Substitutions in a minibinder against a pRiA4b Orf3-like protein

The target is the plasmid pRiA4b Orf3-like domain-containing protein from Acidobacteria bacterium RBG_16_64_8.

Target sequence: MMSLYELRVRVKDIEPPVWRELRLRGDTTLDKLHEVMQVAMGWTDSHLYLFHAGGEKYGEPDPEWEKVRDSARTTLEDIVRETGRSFVYEYDLGDSWMHEVTVSGPVEAAGRREAAGDERPRCTGGARACPPEDCGGPYRYQVLLKAISDSRHEEHDELLAWIGDDFDPEAFDARSVDAALEQMR

Starting binder sequence: MKREKLSKKSLKRFNKIEEFMQRVIETGDLEKMELFIEYMKQVIRNVFNPDFKEMLKELLEELEEVYKEQ

In silico complex, binder last:
Amino acid sequence: MMSLYELRVRVKDIEPPVWRELRLRGDTTLDKLHEVMQVAMGWTDSHLYLFHAGGEKYGEPDPEWEKVRDSARTTLEDIVRETGRSFVYEYDLGDSWMHEVTVSGPVEAAGRREAAGDERPRCTGGARACPPEDCGGPYRYQVLLKAISDSRHEEHDELLAWIGDDFDPEAFDARSVDAALEQMR
Amino acid sequence: MKREKLSKKSLKRFNKIEEFMQRVIETGDLEKMELFIEYMKQVIRNVFNPDFKEMLKELLEELEEVYKEQ
Repeated sequence: MMSLYELRVRVKDIEPPVWRELRLRGDTTLDKLHEVMQVAMGWTDSHLYLFHAGGEKYGEPDPEWEKVRDSARTTLEDIVRETGRSFVYEYDLGDSWMHEVTVSGPVEAAGRREAAGDERPRCTGGARACPPEDCGGPYRYQVLLKAISDSRHEEHDELLAWIGDDFDPEAFDARSVDAALEQMR
Repeated sequence: MKREKLSKKSLKRFNKIEEFMQRVIETGDLEKMELFIEYMKQVIRNVFNPDFKEMLKELLEELEEVYKEQ
């Protein structure tokens, strides 16, 4: 039996909100959910991650971290059943990009049983580019946004050169993210 | 070449993006190519590491050339 869930993912502590809406199978393991999050945000999976749910931490096994449960052995449905419909995804333990994740569903499976059994991860909505990797965390990102948006800011030229003049904080295209998710198989 | 300058995790991600691109090319579907071009542009805009960014730009140029030949 396969159930589909909807996730609303919001990057904490930045305004205006950076968010995604995803649809996933309930039997998706948390290590796979991490991969989906990376594609959905357009990040490079260059840092460690954790899920925080019900007072527990889930991530890649580490012999020195006995309190971290194996993300590959826990599913989305396990979290929903055992801890609730709200949890946190943390990417980059240094910059601490925290994401509030809210789970809805299960939702009606798309199409017939065979189509539902083959249902891939989907991106169904979102807004704004996620912050560039290694920009220094949410507070630094807010400073960066103010500086690059005001050509009279004293650090405007320096910070724009640093982040790249092709960075667009409003850029997001759910269809392009969804097409990338389709290739994960 | 420049792959030697990336961390193991970054190189793994780059190889996945390259794999995704090849799958899109194999479809022959121009709309899927257009969507993946836009996705790669999004990823490139978010990358701070200059070596990784340059590698991704070269990959995007390859996809854009295939797209133009259609």

All structures and binding outcomes here are computed predictions rather than measurements.

Problem 1. The starting design is our first reference. Is its K9R/R45G/N46T variant predicted to bind the target less or more avidly?

Solution. More avidly, so it becomes the reference. In binder helix 1, Arg9 keeps the lysine's salt bridges to target Asp45 and Glu60. In helix 2, Thr46 adds a hydrogen bond to the target's Gly42 backbone. Gly45 largely lets go of target Asp166, which binder Ile44 and Lys57 now engage. No substitution can be credited separately.

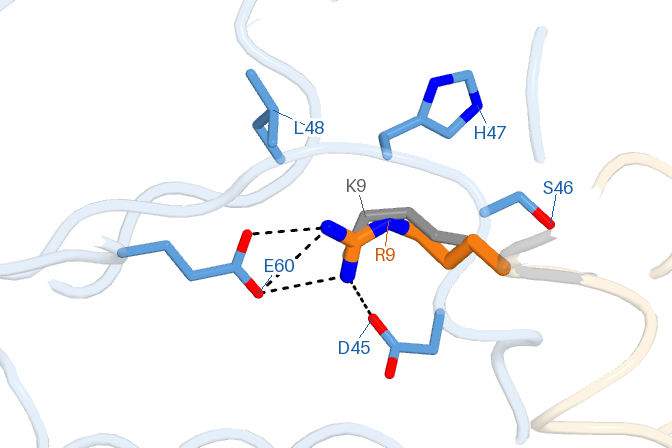
K9R beside target Asp45, Ser46, His47 and Glu60, with the old side chain gray, the new one orange and target residues blue. Only one of the repeated predictions is pictured each time, with dashes for its possible hydrogen bonds; some don't hold up in repeat predictions, and the text doesn't count them.

Problem 2. How would predicted binding shift if the binder took on E38N?

Solution. It would hardly shift, and the reference stays. Binder Glu38 only grazes target Ser176, and Asn38 grazes both Ser176 and Asp173. A new hydrogen bond from the binder's Leu35 backbone to target Ser176 brings no evident benefit.

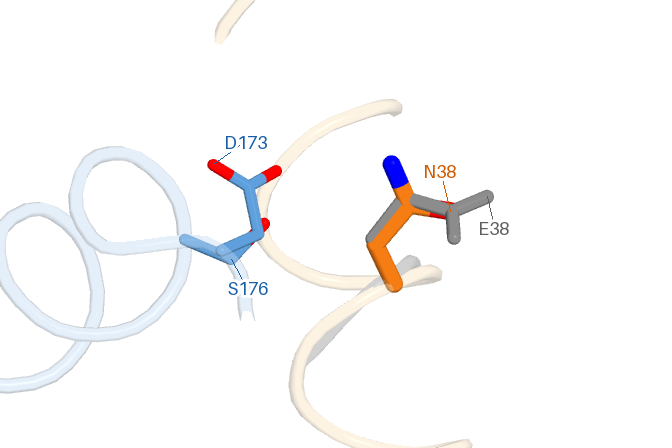
E38N near target Asp173 and Ser176.

Problem 3. Before F20M goes on an order sheet, is it expected to hurt binding?

Solution. No, it is essentially neutral, and is not kept. Like phenylalanine, binder Met20 rests against target Gln183 and Met184, and it also reaches Ala180. Binder Lys16 gains contact with target Met184, while binder Tyr39 loses a hydrogen bond and some packing. Either hydrophobic side chain seems to serve.

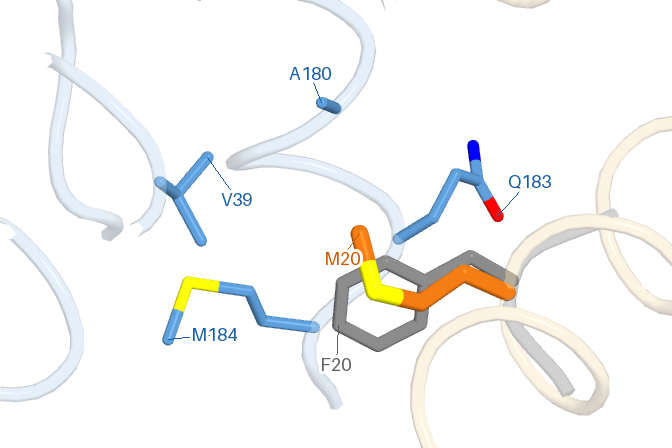
F20M with target Ala180, Gln183 and Met184.

Problem 4. What consequence does F48E have for modelled binding?

Solution. Binding becomes stronger, and this variant is the new reference. Glu48, in a binder loop, lies against target Trp162 as phenylalanine does, but also brings a negative charge near target Asp134. The contacts do not explain the gain.

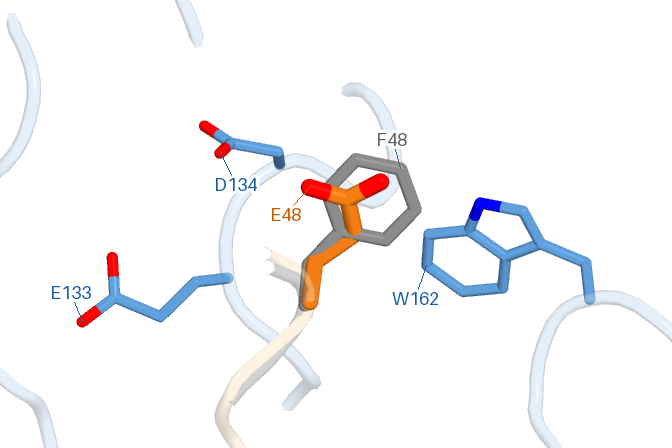
F48E with target Glu133, Asp134 and Trp162.

Problem 5. Is predicted binding diminished in the R23W/K32N/Y39L variant?

Solution. Yes, greatly, so the reference stands. No reliable bound arrangement emerges. In the reference, binder Arg23 and Tyr39 hydrogen-bond to the target backbone at Gln183 and Val39 respectively, and binder Lys32 pairs with target Glu182. Losing any of these, or the tyrosine ring's packing, could be responsible.

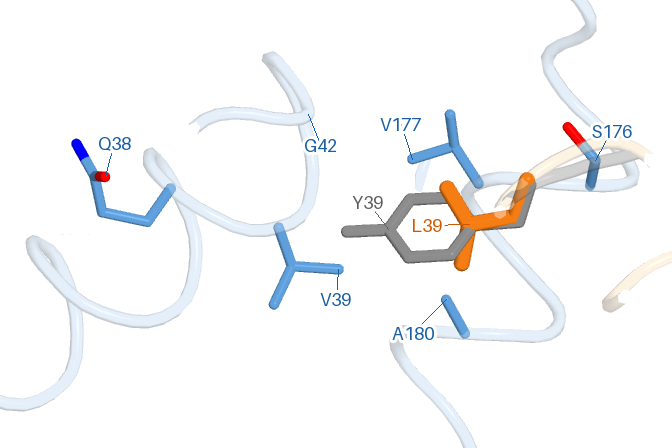
Y39L, with the variant laid onto the reference pose, near target Val39, Ser176, Val177 and Ala180.

Problem 6. If R9Q/S10V/Y39R were made, would computed binding suffer?

Solution. Yes, severely, and the set is dropped. The binder cannot be placed with confidence. Its Gln9 lacks the charge to pair with target Asp45 and Glu60, and its Val10 lacks the hydroxyl that bonds to target Ser46. Binder Arg39 would bring charge to a largely nonpolar patch. All three are plausible causes.

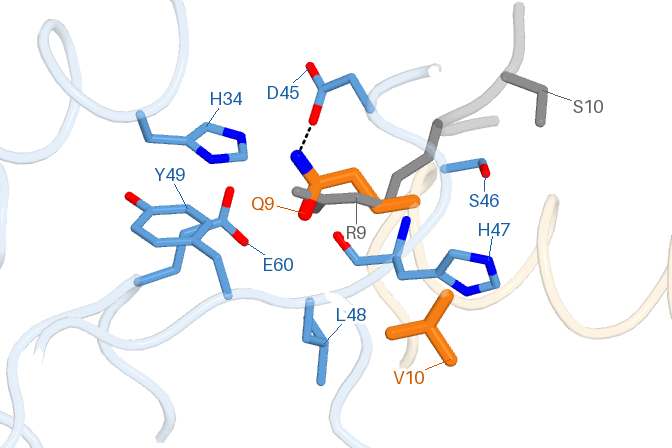
R9Q/S10V with target Asp45, Ser46, His47 and Glu60.

Problem 7. Is the E38N variant of the current reference predicted to bind less or more avidly?

Solution. About equally avidly, so the reference is unchanged. As in step 2, binder Asn38 brushes target Asp173 as well as Ser176, and the extra backbone hydrogen bond from binder Leu35 appears.

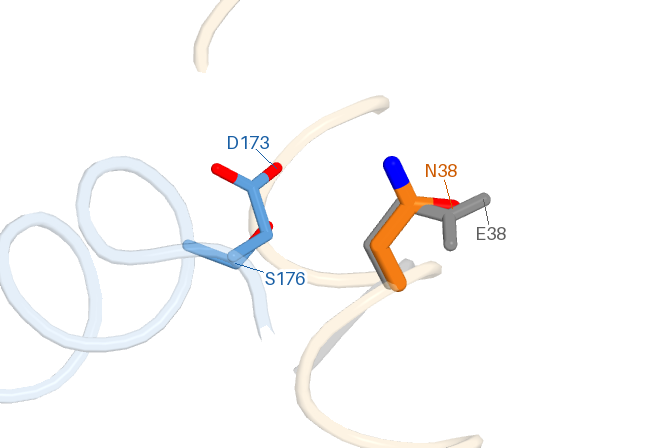
E38N beside target Asp173 and Ser176.

Problem 8. How would modelled binding shift with E38D/Y39F/F52L?

Solution. It would weaken, and the reference stays. Binder Asp38 sits near target Asp173, where like charges may repel. Binder Phe39 keeps most of the tyrosine's packing but loses target Val177 and the hydrogen bond to the Val39 backbone. Binder Leu52 still meets target Thr44. This step cannot apportion the loss.

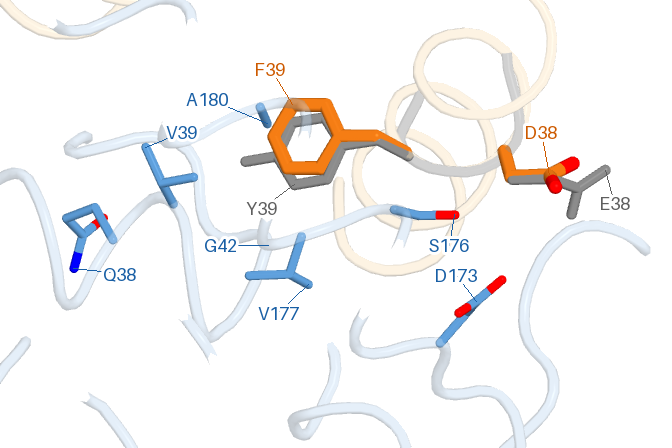
E38D/Y39F with target Val39, Asp173, Ser176 and Ala180.

Problem 9. Before R13F/Y39F/E48R is ordered, is it expected to hurt binding?

Solution. No, it helps, and all three substitutions enter the reference. Binder Phe13 keeps target Thr44 but gives up the arginine's contact with Asp45 and its hydrogen bond to the Trp43 backbone. Binder Phe39 covers target Val39, Ser176 and Ala180, so the tyrosine hydroxyl appears dispensable. Binder Arg48 stays on target Trp162 and removes the like charge near Asp134, a possible benefit that is not tested alone.

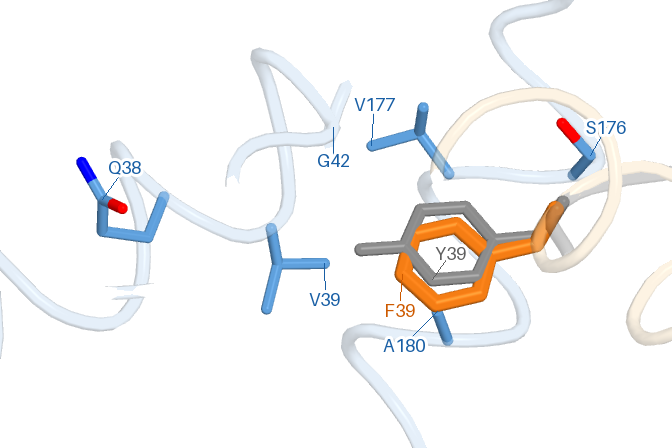
Y39F among target Val39, Ser176, Val177 and Ala180.

Problem 10. What consequence does G45S/T46N/R48K have for predicted binding?

Solution. Practically none, and the set is not kept. Binder Ser45 gains packing against target Asp166, binder Asn46 trades target Trp43 for Cys130, and binder Lys48 reaches beyond target Trp162 to Pro132 and Ile163. Loss of the salt bridge between binder Lys57 and target Asp166 may offset these additions.

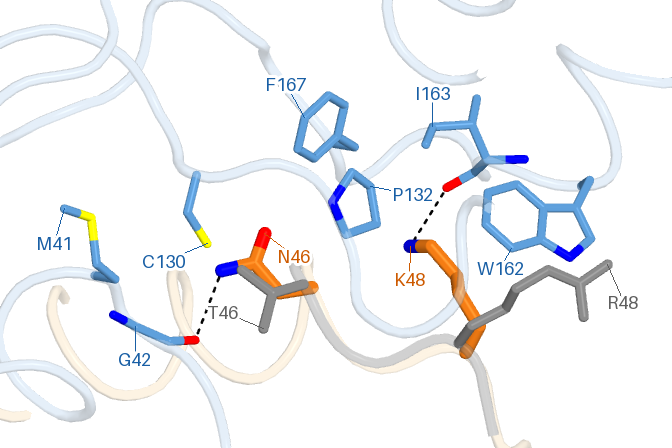
T46N/R48K with target Gly42, Cys130, Pro132, Trp162 and Ile163.

Problem 11. Is computed binding diminished in the Q42M variant?

Solution. No, it is about the same, and the reference keeps Gln42. The glutamine's hydrogen bond to the target's Ala171 backbone gives way to methionine packing against target Gly42 and Val177, apparently an even exchange.

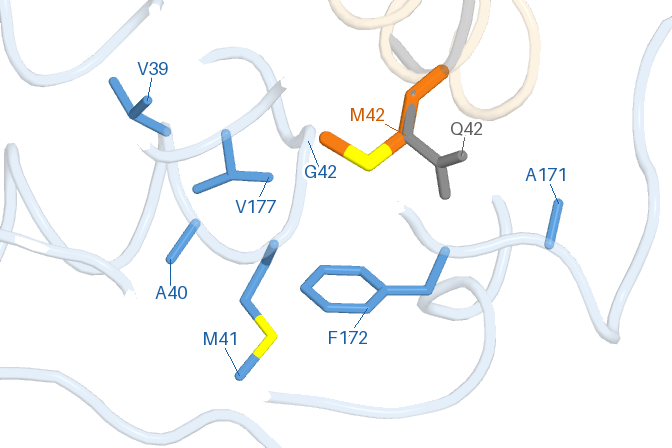
Q42M near target Gly42, Ala171 and Val177.

Problem 12. If F39I/I44L/G45N were made, would predicted binding suffer?

Solution. Yes, heavily, and the reference stands. The variant's placement is too uncertain to read contacts from. Branched Ile39 on the binder may fit target Val39, Ser176 and Ala180 less well than a flat ring, but the other two substitutions, both beside target Asp166 in the reference, could also matter.

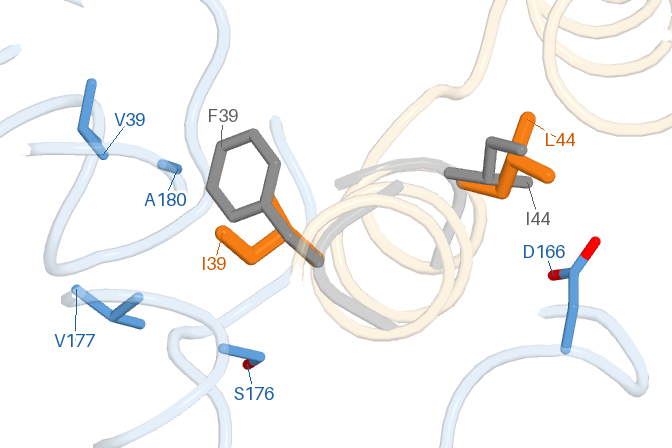
F39I/I44L, with the variant laid onto the reference pose, near target Val39, Asp166, Ser176 and Ala180.

Problem 13. Is the Q42L/T46H/F52H variant expected to bind less or more avidly than the reference?

Solution. Less avidly, so it is set aside. Binder Leu42 touches target Ala171 without the former hydrogen bond. Binder His46 keeps its hydrogen bonds but moves from target Trp43 to Ala129, Cys130 and Phe167. Binder His52 loses the phenylalanine's steady contact with target Thr44, perhaps because it is more polar. Any of these could contribute.

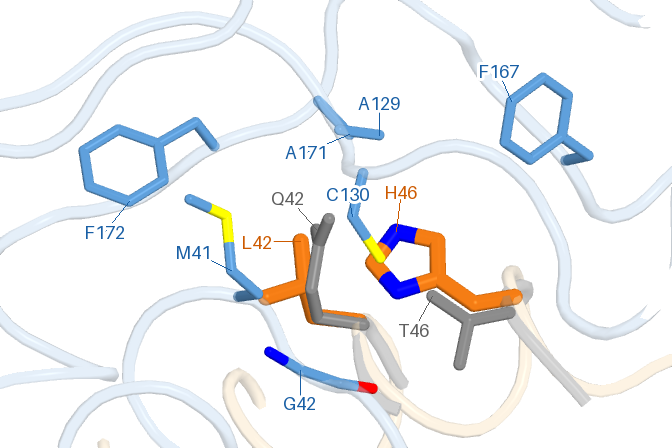
Q42L/T46H with target Gly42, Ala129, Cys130, Phe167 and Ala171.

Problem 14. How would predicted binding shift if the binder took on R9K/E38L/F39L?

Solution. It would weaken sharply, and the reference stays. Binder Leu38 gains target Asp173, but binder Leu39 loses target Val39, and binder Phe36 leaves target Ala180. Binder Lys9 retains only target Ser46. Since lysine forms both salt bridges in the starting design, their loss here may reflect a wider disturbance, possibly from removing the ring at binder position 39.

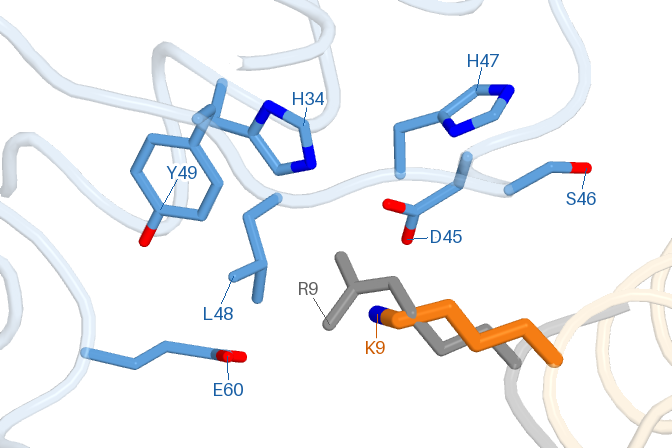
R9K with target Asp45, Ser46, His47 and Glu60.

Problem 15. Before E38N is ordered on this reference, is it predicted to hurt binding?

Solution. No, it is again essentially neutral and is not kept. Binder Asn38 skims target Asp173 and Ser176, where glutamate skims only Ser176. Neither side chain seems to contribute much.

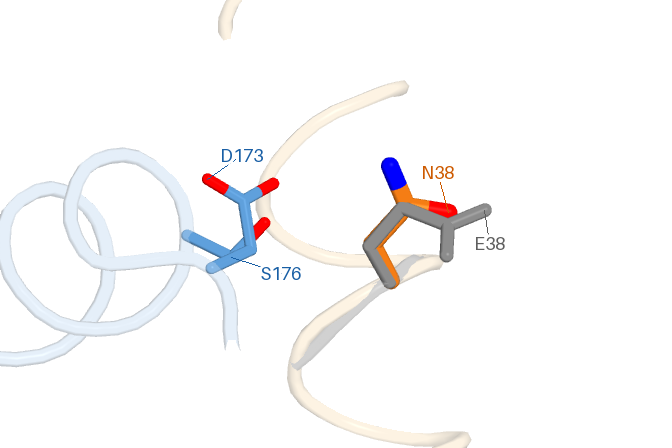
E38N alongside target Asp173 and Ser176.

Problem 16. What consequence does L35F have for modelled binding?

Solution. Binding becomes far weaker, so the reference keeps Leu35. This helix 2 leucine nestles against Arg175, Ser176 and Ala179 on a target helix, whereas Phe35 makes no lasting contact. The substitution acts alone, which suggests that the site fits leucine but cannot accommodate a larger, rigid ring.

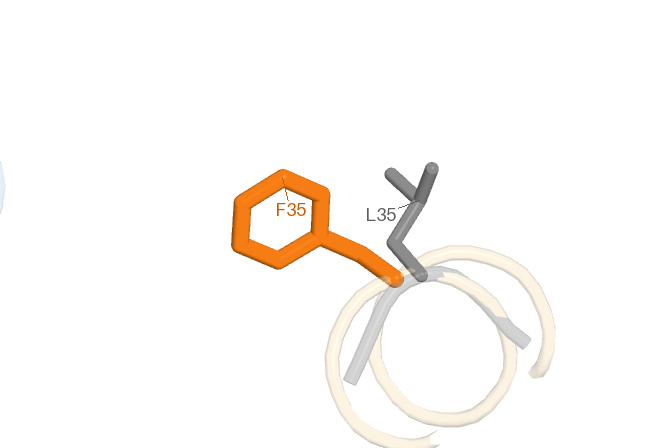
L35F, with the old binder laid onto the new pose and no target residue near enough to draw.

Problem 17. Is predicted binding diminished in the F13D variant?

Solution. Yes, greatly, and the reference keeps Phe13. Aspartate still touches target Thr44, but binder Arg9 loses its hydrogen bonds to the target's Asp45 and His47 backbone, and binder Ser10 loses its bond to target Ser46. A short, acidic side chain near target Asp45 may unsettle this part of helix 1.

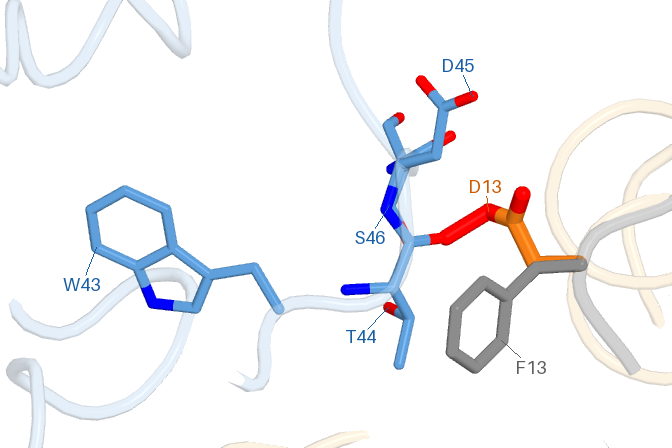
F13D with target Trp43, Thr44, Asp45 and Ser46.

Problem 18. If F13L/F36M/E38R were made, would computed binding suffer?

Solution. Yes, it would, and the reference stands. Binder Leu13 and Met36 keep their contacts with target Thr44 and Ala180 respectively. Binder Arg38 gains a salt bridge to target Asp173 but approaches the like-charged Arg175. Binder Arg9 and Ser10 lose their bonds to target Asp45 and Ser46. The resemblance to step 17 hints that size matters at binder position 13, though F13L is not isolated.

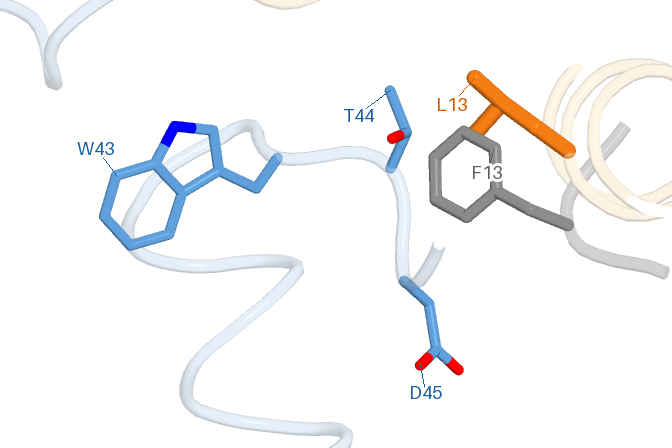
F13L with target Trp43, Thr44 and Asp45.

The best design overall comes from step 9 and is predicted to bind far better than the start, from which it differs by K9R/R13F/Y39F/R45G/N46T/F48R.

Final binder sequence: MKREKLSKRSLKFFNKIEEFMQRVIETGDLEKMELFIEFMKQVIGTVRNPDFKEMLKELLEELEEVYKEQ

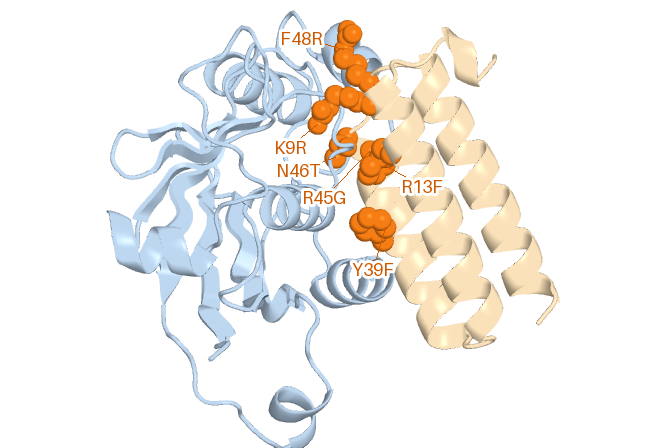
The whole final complex, with the target pale blue, the binder pale orange and side chains that differ from the start as orange spheres.

Against the target helix that runs through Arg175 to Met184, the predictions favor a hydrophobic binder face: leucine at 35, an aromatic ring at 39, and phenylalanine or methionine at 20, with Phe36 alongside and Lys32 pairing with target Glu182. They disfavor phenylalanine at 35. Every nonaromatic replacement at 39 also fares far worse, though always with other substitutions.

Along the target loop from Gly42 to His47, they favor a positive residue at binder position 9 for target Asp45 and Glu60, a serine at 10 for target Ser46, and phenylalanines at 13 and 52 over target Thr44. Of these positions only 13 is tested alone, and aspartate is the side chain to avoid there.

Elsewhere the predictions allow more freedom. Threonine or asparagine at binder position 46 can hydrogen-bond to the target backbone, position 48 accepts either charge beside target Trp162, and asparagine at 38 or methionine at 42 changes little. Added contacts do not by themselves improve predicted binding, so the favored designs are those that preserve both the hydrophobic face and the bonds from helix 1.